The starting design is a 115-residue nanobody, modelled against a CENP-V/GFA domain-containing protein from the leotiomyceta fungi. All structures and effects described here come from computation, with nothing measured in the lab.

The target sequence: MEGTCLCGAVTVTINDSELFSRPRGHLCHCLNCRKTASSAFGSNLAIESEKVTIKGAENMNVYADYDTTSGKCVRRHFCKTCGNPIQSIAEAYPGKTILKMGIFEKVMTPEWESFVKDRHPWISGLEGAVQFKAESGGEKV

The starting nanobody: QVQLVESGGALVQPGGSLRLSCAASGFFSSVLDLRWYRQAPGKEREWVAGMLVPFDFESYEDSVKGRFTISRDDARNTVYLQMNSLKPEDTAVYYCNVDADRDYWGQGTQVTVSS

Computed backbone of the complex, before any changes:
Amino acid sequence: MEGTCLCGAVTVTINDSELFSRPRGHLCHCLNCRKTASSAFGSNLAIESEKVTIKGAENMNVYADYDTTSGKCVRRHFCKTCGNPIQSIAEAYPGKTILKMGIFEKVMTPEWESFVKDRHPWISGLEGAVQFKAESGGEKV
Amino acid sequence: QVQLVESGGALVQPGGSLRLSCAASGFFSSVLDLRWYRQAPGKEREWVAGMLVPFDFESYEDSVKGRFTISRDDARNTVYLQMNSLKPEDTAVYYCNVDADRDYWGQGTQVTVSS
């Protein structure tokens, strides 16, 4: 599956034949994900970095974000021309990347939502998705 | 049908350590998370620790952070809870939970921290 930034300078290919048969997608309602997405929530795919190919990676800039719950750095990648968020790479999760799913035409149904304590009150929880109060894998609501 | 069986609960003195095990009788088709809960007498069941399996993301309830560690051994089909620096308030029945194609619970194992 392939996605491109708004201007086309960055192309992301997901190399996983089980992409839609194995759940990995989630929504995140924390403020940093809302800012990154410029949206009411972030739409994310957590995936092994070796399954992701980025064409035009030289057209990305990186923001090193230390303002995180863990205190560890999250490196936020975005297209330097159009500003489109591409991925986040967290020190806390080596070997993984968090793809920003807004660059893809097709997005799997999210399997969970994180930081639902920060979800805007006018947004309902996604039916069938696991609701984590804060961090993914943490306390459920 | 898969069954979960907890073991390792015991009577220990304050400051002691225990390792709880949760063995599955079969394989799950798709696992989202692995969790430990506990229930003290007369109280509601509370979440203790969790691991989001696709990426091994660990999370802990505040009162156990730095003392408890969740882990797994896929080859043995087993989830663990390492409990260190145990306190009397950790006294409870501990339950493992697996969220997969459906929600699976074990029968619980009793942990008692008392001098």
């Amino acid at each position: 599956m392939e996605g491109t930034c708004l201007c086309g300078a960055v192309t992301v290919t997901i190399n996983d034949s089980e992409l839609f048969s194995r759940p990995r997608g989630h929504l995140c309602h924390c403020l940093n994900c809302r800012k990154t997405a410029s949206s009411a929530f972030g739409s994310n795919l957590a995936i092994e970095s070796e399954k992701v190919t980025i064409k035009g990676a030289e057209n990305m800039n990186v923001y090193a974000d230390y303002d995180t719950t863990s205190g560890k750095c999250v490196r936020r990648h975005f297209c330097k021309t159009c500003g489109n968020p591409i991925q986040s790479i967290a020190e806390a999760y080596p070997g993984k990347t968090i793809l920003k799913m807004g660059i893809f035409e097709k997005v799997m149904t999210p399997e969970w939502e994180s930081f639902v304590k920060d979800r805007h009150p006018w947004i309902s929880g996604l039916e069938g998705a696991v609701q984590f109060k804060a961090e993914s894998g943490g306390e459920k609501v | 049908q898969v069954q979960l069986v907890e073991s390792g609960g015991a009577l220990v003195q304050p400051g002691g350590s225990l390792r709880l095990s949760c063995a599955a009788s079969g394989f799950f088709s798709s696992v989202l998370d692995l969790r430990w809960y506990r229930q003290a007498p007369g109280k509601e069941r509370e979440w203790v620790a969790g691991m989001l399996v696709p990426f091994d993301f660990e999370s802990y309830e505040d009162s156990v952070k730095g003392r408890f560690t969740i882990s797994r051994d896929d080859a043995r089909n087993t989830v663990y809870l390492q409990m260190n620096s145990l306190k009397p308030e950790d006294t409870a029945v501990y339950y493992c939970n697996v969220d997969a194609d459906r929600d699976y619970w074990g029968q619980g194992t009793q942990v008692t921290v008392s001098s």

Residues are numbered sequentially along each chain, without an antibody numbering scheme. The nanobody sits against a patch of target strands and loops. From CDR2, F55 rests on the target's R24, A46, I47 and K96, F57 meets Y93, and S59 hydrogen-bonds to E135. The binder's L32 and L52 both lie against the target's W112.

Near the target's C-terminus, K140 forms salt bridges with the binder's D33 and D99. The binder's R35 hydrogen-bonds to the backbone of G137 and G138, and its framework residue W47 covers G138 and E139. Each mutant is compared with the template, meaning the best design so far.

What does P to G at position 54, in CDR2, do? It is predicted to impair binding severely. The proline has no steady contact with the target, yet the mutant can no longer be placed with confidence. Proline restricts the backbone and glycine frees it, so the cost may lie in the shape of the loop.

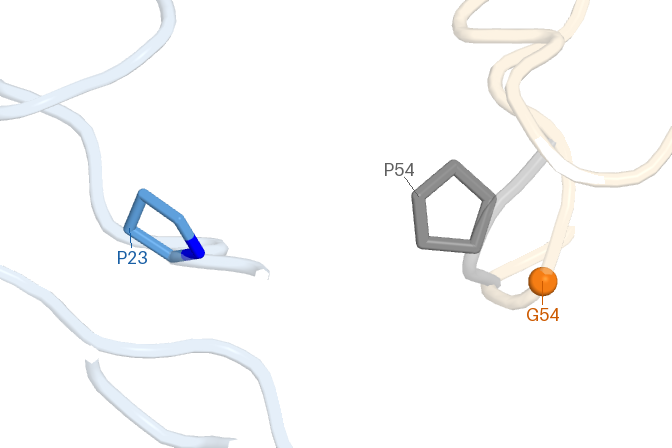
P to G at position 54 near the target's P23, with the old side chain in gray, the new one in orange and target residues in blue. Only one of the repeated predictions is pictured each time, with dashes for its possible hydrogen bonds; a bond that most other predictions lack is treated as absent in the text.

How about R to D at position 35 together with F to V at position 55? Predicted binding is impaired, and no reliable pose emerges. Aspartate cannot donate the hydrogen bonds that R35 gives to the target's backbone, and valine has less reach than phenylalanine toward the target's A46 and K96. Either could be responsible.

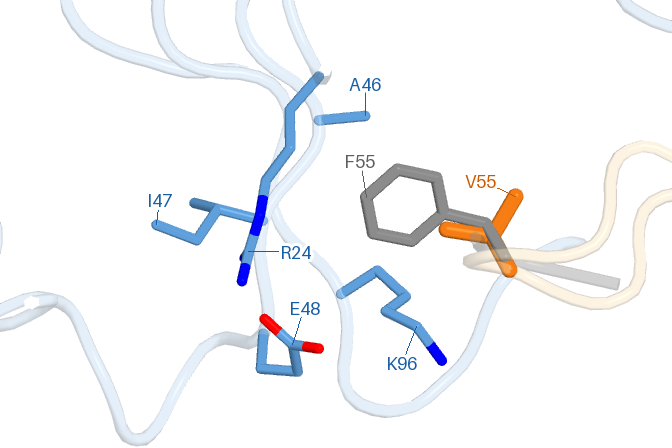
F to V at position 55, laid onto the template's pose, with the target's R24, A46, I47, E48 and K96.

And F to P at position 55, on its own? This is also predicted to impair binding, leaving the docking uncertain. Proline removes the ring that lies against the target's R24, A46, I47 and K96, and it follows the binder's P54 directly, which may distort the loop.

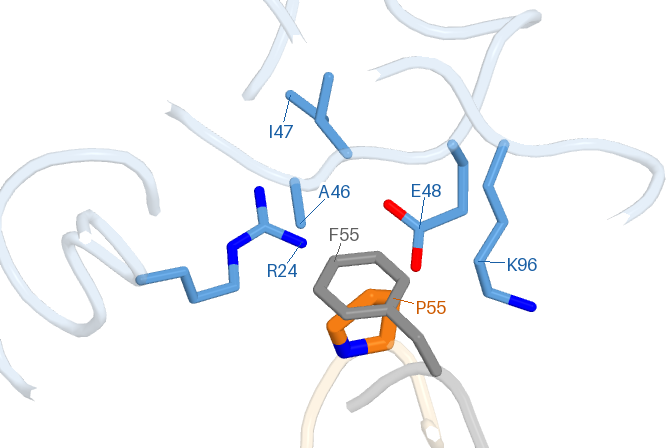
F to P at position 55 beside the target's R24, A46, I47, E48 and K96.

What happens with D to L at position 33 plus F to S at position 57? A large loss of binding is predicted, with no trustworthy placement. Leucine cannot keep the salt bridge to the target's K140, while serine takes away the ring touching Y93. The pair does not reveal how the cost divides.

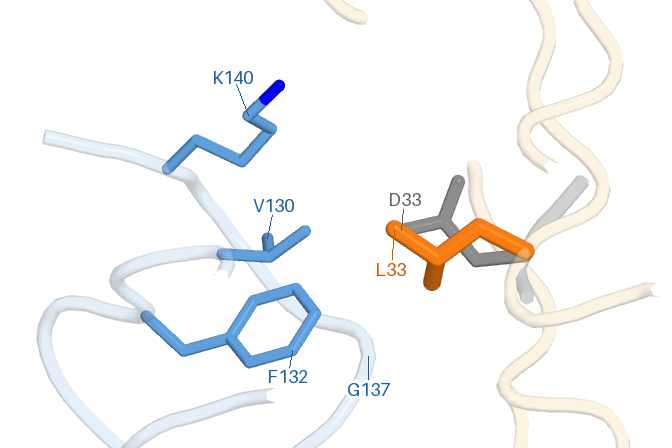
D to L at position 33 among the target's V130, F132, G137 and K140.

What about P to W at position 54? The mutation is predicted to impair binding sharply. A proline with no steady contact becomes the bulkiest side chain, and the model finds no convincing pose. The indole may simply be too large for the space.

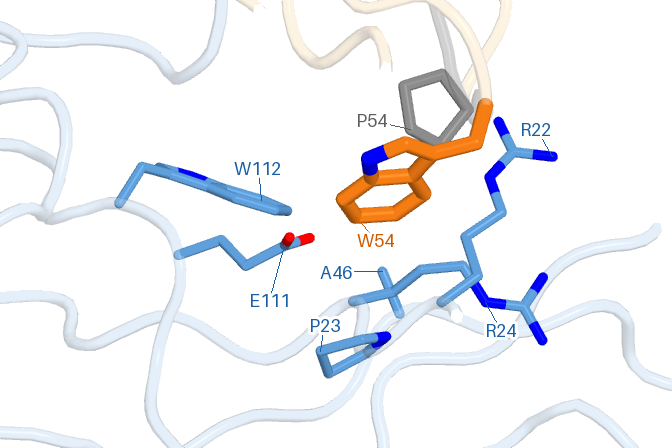
P to W at position 54 with the target's R22, P23, R24, A46, E111 and W112.

How does L to E at position 52 fare? Modelled binding is greatly impaired, and the complex becomes uncertain. L52 nestles against the target's W112, F132, S136 and G137. Glutamate would bring a charge into that partly aromatic pocket, probably shedding water without finding a partner in return.

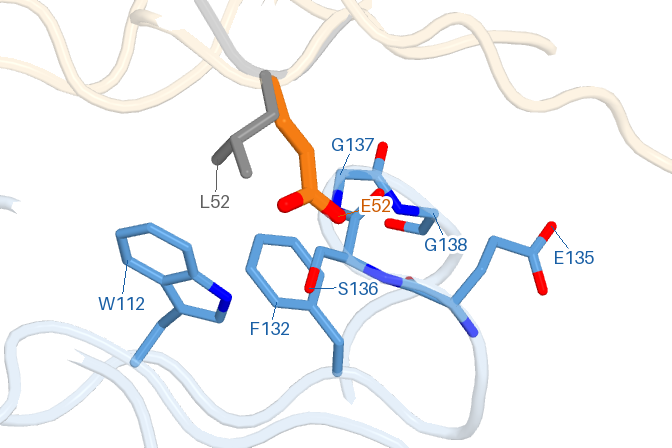
L to E at position 52, overlaid on the template's pose, near the target's W112, F132 and E135 through G138.

What follows from S to T at position 59? It is predicted to impair binding. Serine hydrogen-bonds to the target's E135, whereas threonine bonds to the backbone of G137 and leans on G137 and G138. The binder's F55 also trades I47 and K96 for W112, suggesting that one extra methyl group shifts how CDR2 sits.

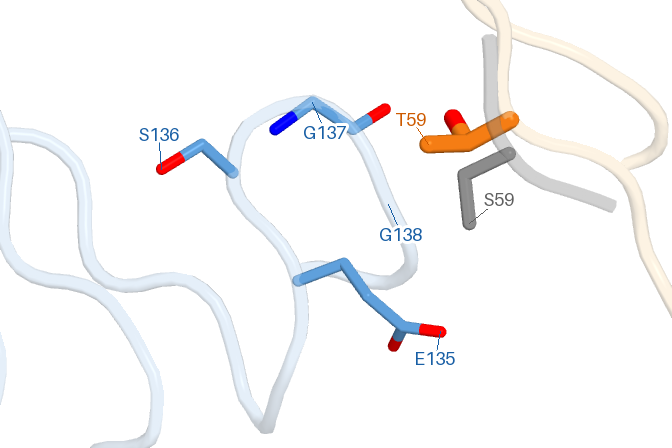
S to T at position 59 alongside the target's E135, S136, G137 and G138.

What does F to L at position 55 bring? This mutation is predicted to improve binding, and the mutant becomes the template. Leucine keeps the target's A46, gives up R24, I47 and K96, and picks up Y93. Next door, the binder's P54 now touches W112 and makes a backbone hydrogen bond to K96, while its S59 switches from E135 to the backbone of G137. A somewhat smaller hydrophobic side chain that still has reach seems to let the loop settle better.

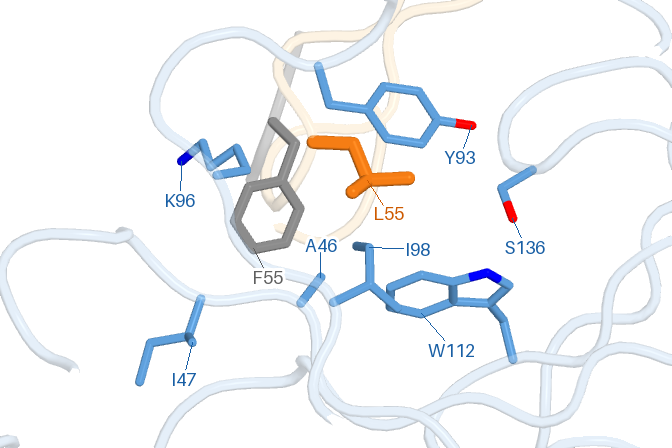
F to L at position 55 with the target's A46, I47, Y93, K96, I98, W112 and S136.

How do S to N at position 30 and P to V at position 54 work together? Predicted binding improves, and both mutations are carried forward. In CDR1, S30 only grazes the target's R22, while N30 rests on P23. V54 retains the proline's contact with W112 and its backbone bond to K96, adds A46, and is accompanied by a new contact between the binder's L55 and K96. Valine is compact and restricts the backbone, which may distinguish it from glycine and tryptophan, though the credit cannot be separated from N30.

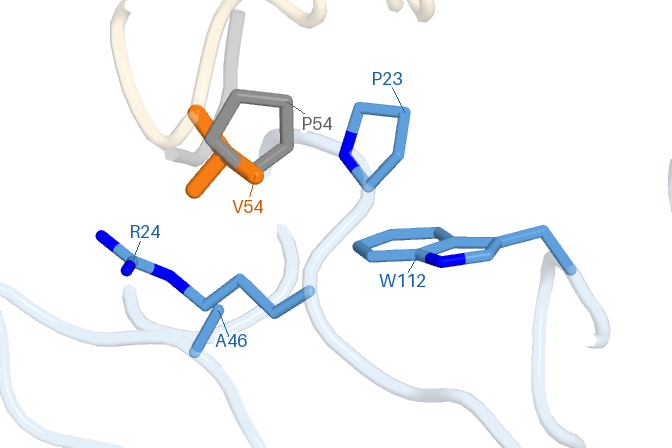
P to V at position 54 near the target's P23, R24, A46 and W112.

What about S to Y at position 29, in CDR1? It is predicted to impair binding badly, and the mutant has no dependable pose. S29 has no steady target contact in this template, so the contacts leave the result unexplained.

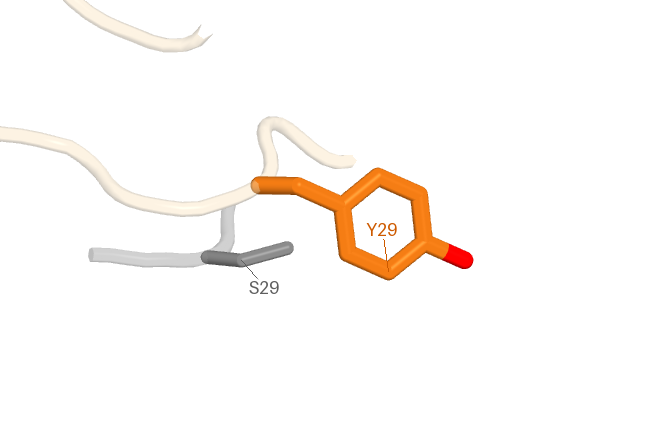
S to Y at position 29, with no target residue close enough to be drawn.

What comes of V to A at position 31 with F to A at position 57? The pair is predicted to improve binding and gives the new template. Position 31 just brushes the target's P23 either way. F57 touches A92, Y93 and E135, and alanine keeps only Y93.

Elsewhere, the binder's S29 gains a backbone hydrogen bond to R22, V54 moves from W112 to R22, and S59 regains its bond to E135. Trimming bulk may let the loops reseat, although neither mutation is isolated. The ring at position 57 is evidently dispensable here.

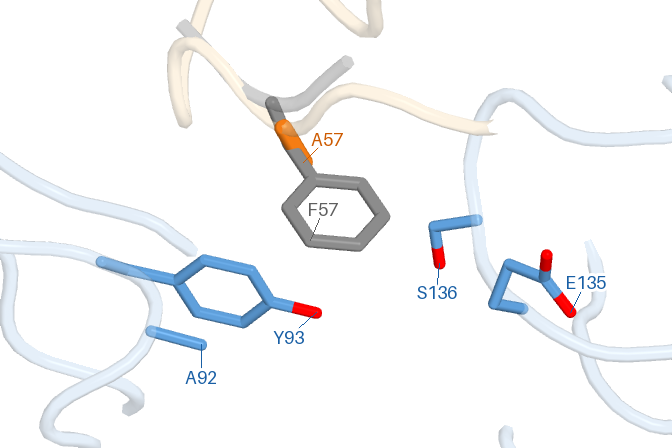
F to A at position 57 beside the target's A92, Y93, E135 and S136.

What is the effect of L to T at position 32 and D to H at position 56? Binding is predicted to be heavily impaired. Threonine still meets the target's W112 and V130 but loses P23. D56 forms a salt bridge with the target's K96 in the template, and histidine hardly reaches that lysine. The binder's S59 also loses its bond to E135. The broken charge pair is a plausible cause, as is the reduced hydrophobic cover.

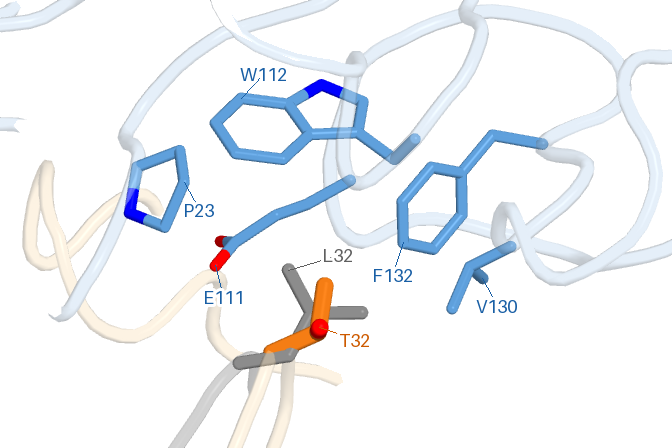
L to T at position 32 with the target's P23, E111, W112, V130 and F132.

And G to R at position 50, in CDR2? The prediction is a steep decline in binding, with no well-defined complex. G50 lies just within reach of the target's G137. There is probably no room for a long, charged side chain where the target's backbone passes so near.

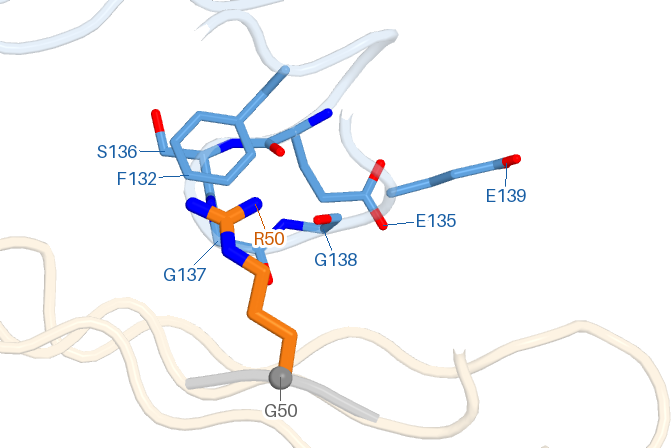
G to R at position 50, placed on the template's pose, near the target's F132 and E135 through E139.

How does L to F at position 55 do alongside D to E at position 56? Together they are predicted to impair binding. Phenylalanine keeps the leucine's contacts with the target's A46, Y93, K96 and I98, and adds H26. Glutamate, despite carrying the same charge as aspartate, loses the salt bridge to K96. The backbone bonds from the binder's V54 to K96 and S29 to R22 also disappear. Extra packing apparently fails to make up for the disturbed polar geometry.

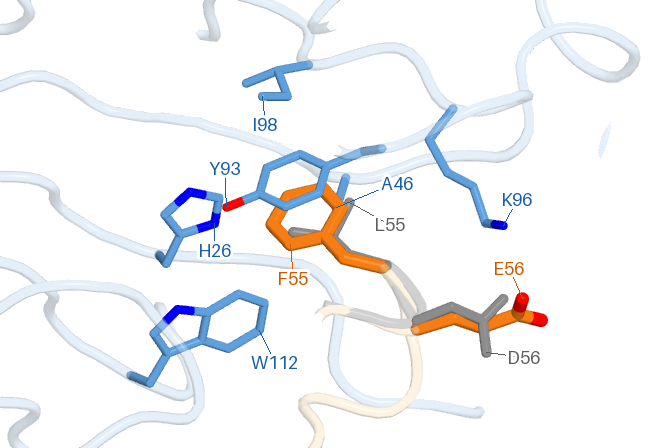
L to F at position 55 and D to E at position 56, with the target's H26, A46, Y93, K96, I98 and W112.

What about L to A at position 55 with D to S at position 99, in CDR3? This mutant is predicted to impair binding by a wide margin. Alanine holds on to the target's Y93 but loses A46, K96 and I98. Serine hydrogen-bonds to K140 where aspartate made a salt bridge. Both parts of the interface give something up, and both may contribute.

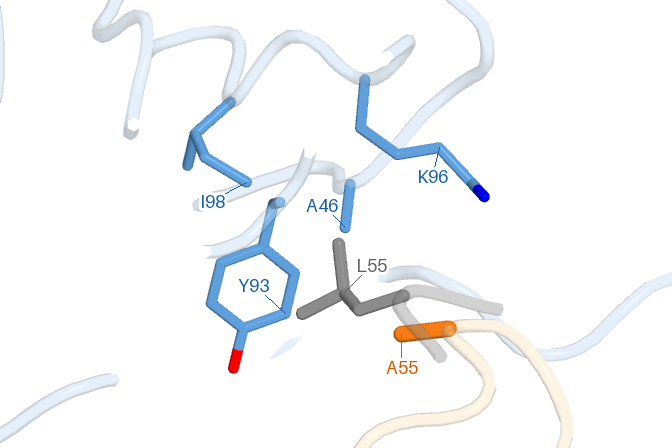
L to A at position 55 facing the target's A46, Y93, K96 and I98.

Where do L to F at position 32 and V to S at position 54 lead? They are predicted to impair binding. F32 keeps the target's W112 and V130 and swaps P23 for F132, which the binder's L52 stops touching, so the ring may crowd its neighbor. S54 meets R24 but loses R22, A46 and the backbone bond to K96. A small polar residue may hold this loop less well than valine.

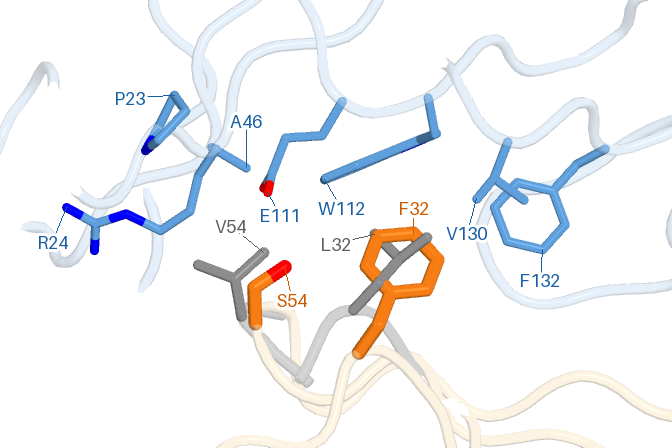
V to S at position 54 and L to F at position 32, among the target's P23, R24, A46, E111, W112, V130 and F132.

What happens with S to D at position 59 and D to P at position 99? Modelled binding is strongly impaired, and the mutant cannot be positioned reliably. Aspartate replaces a hydrogen bond to the target's E135 with likely charge repulsion, while proline removes a salt bridge to K140. Either could unsettle the hold on the target's C-terminal loop.

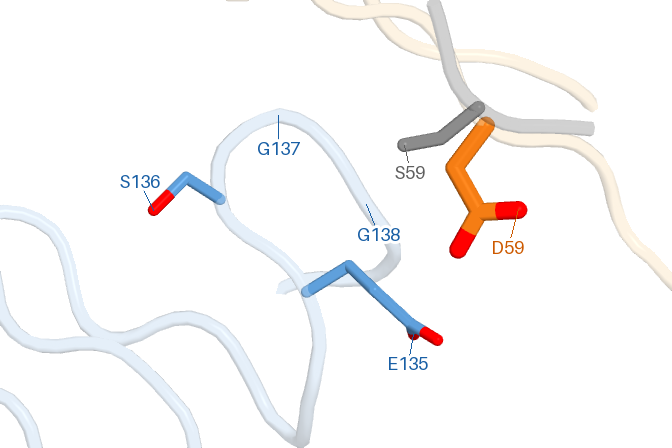
S to D at position 59 next to the target's E135, S136, G137 and G138.

The best design overall carries S to N at position 30, V to A at 31, P to V at 54, F to L at 55 and F to A at 57. It is predicted to bind far better than the starting nanobody, and its interface is modelled with confidence.

The final sequence: QVQLVESGGALVQPGGSLRLSCAASGFFSNALDLRWYRQAPGKEREWVAGMLVVLDAESYEDSVKGRFTISRDDARNTVYLQMNSLKPEDTAVYYCNVDADRDYWGQGTQVTVSS

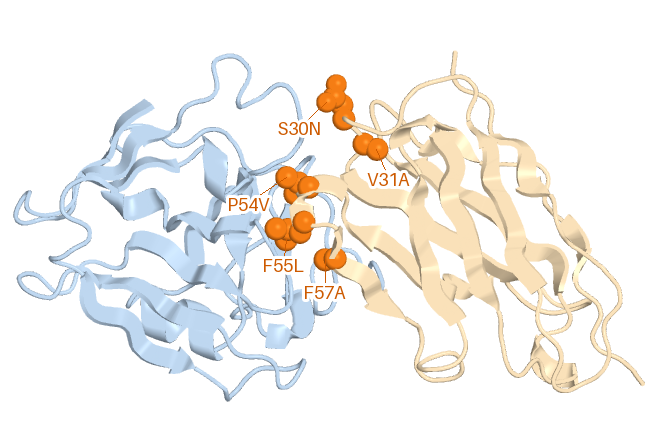
The whole final complex, with the target in pale blue, the binder in pale orange and the side chains that differ from the start as orange spheres.

For this target, the predictions favor medium-sized hydrophobic side chains at the center of the interface. The binder's L32 and L52 cover the target's W112, V130 and F132, and L55 fits against A46, Y93, K96 and I98. Leucine at 55 is the one gain traced to a single mutation. Beside it, the best design has a compact valine at 54 and only an alanine at 57.

Around that core, the predictions favor keeping the binder's aspartates, with D56 paired to the target's K96 and D33 and D99 to K140, though each is only tested alongside another mutation. The binder's R35, W47 and S59 hold the target's loop from E135 to K140, with serine preferred to threonine at 59. The changes to avoid in the binder are bulk at 29 or 50, a negative charge at 52, glycine or tryptophan at 54, and proline at 55.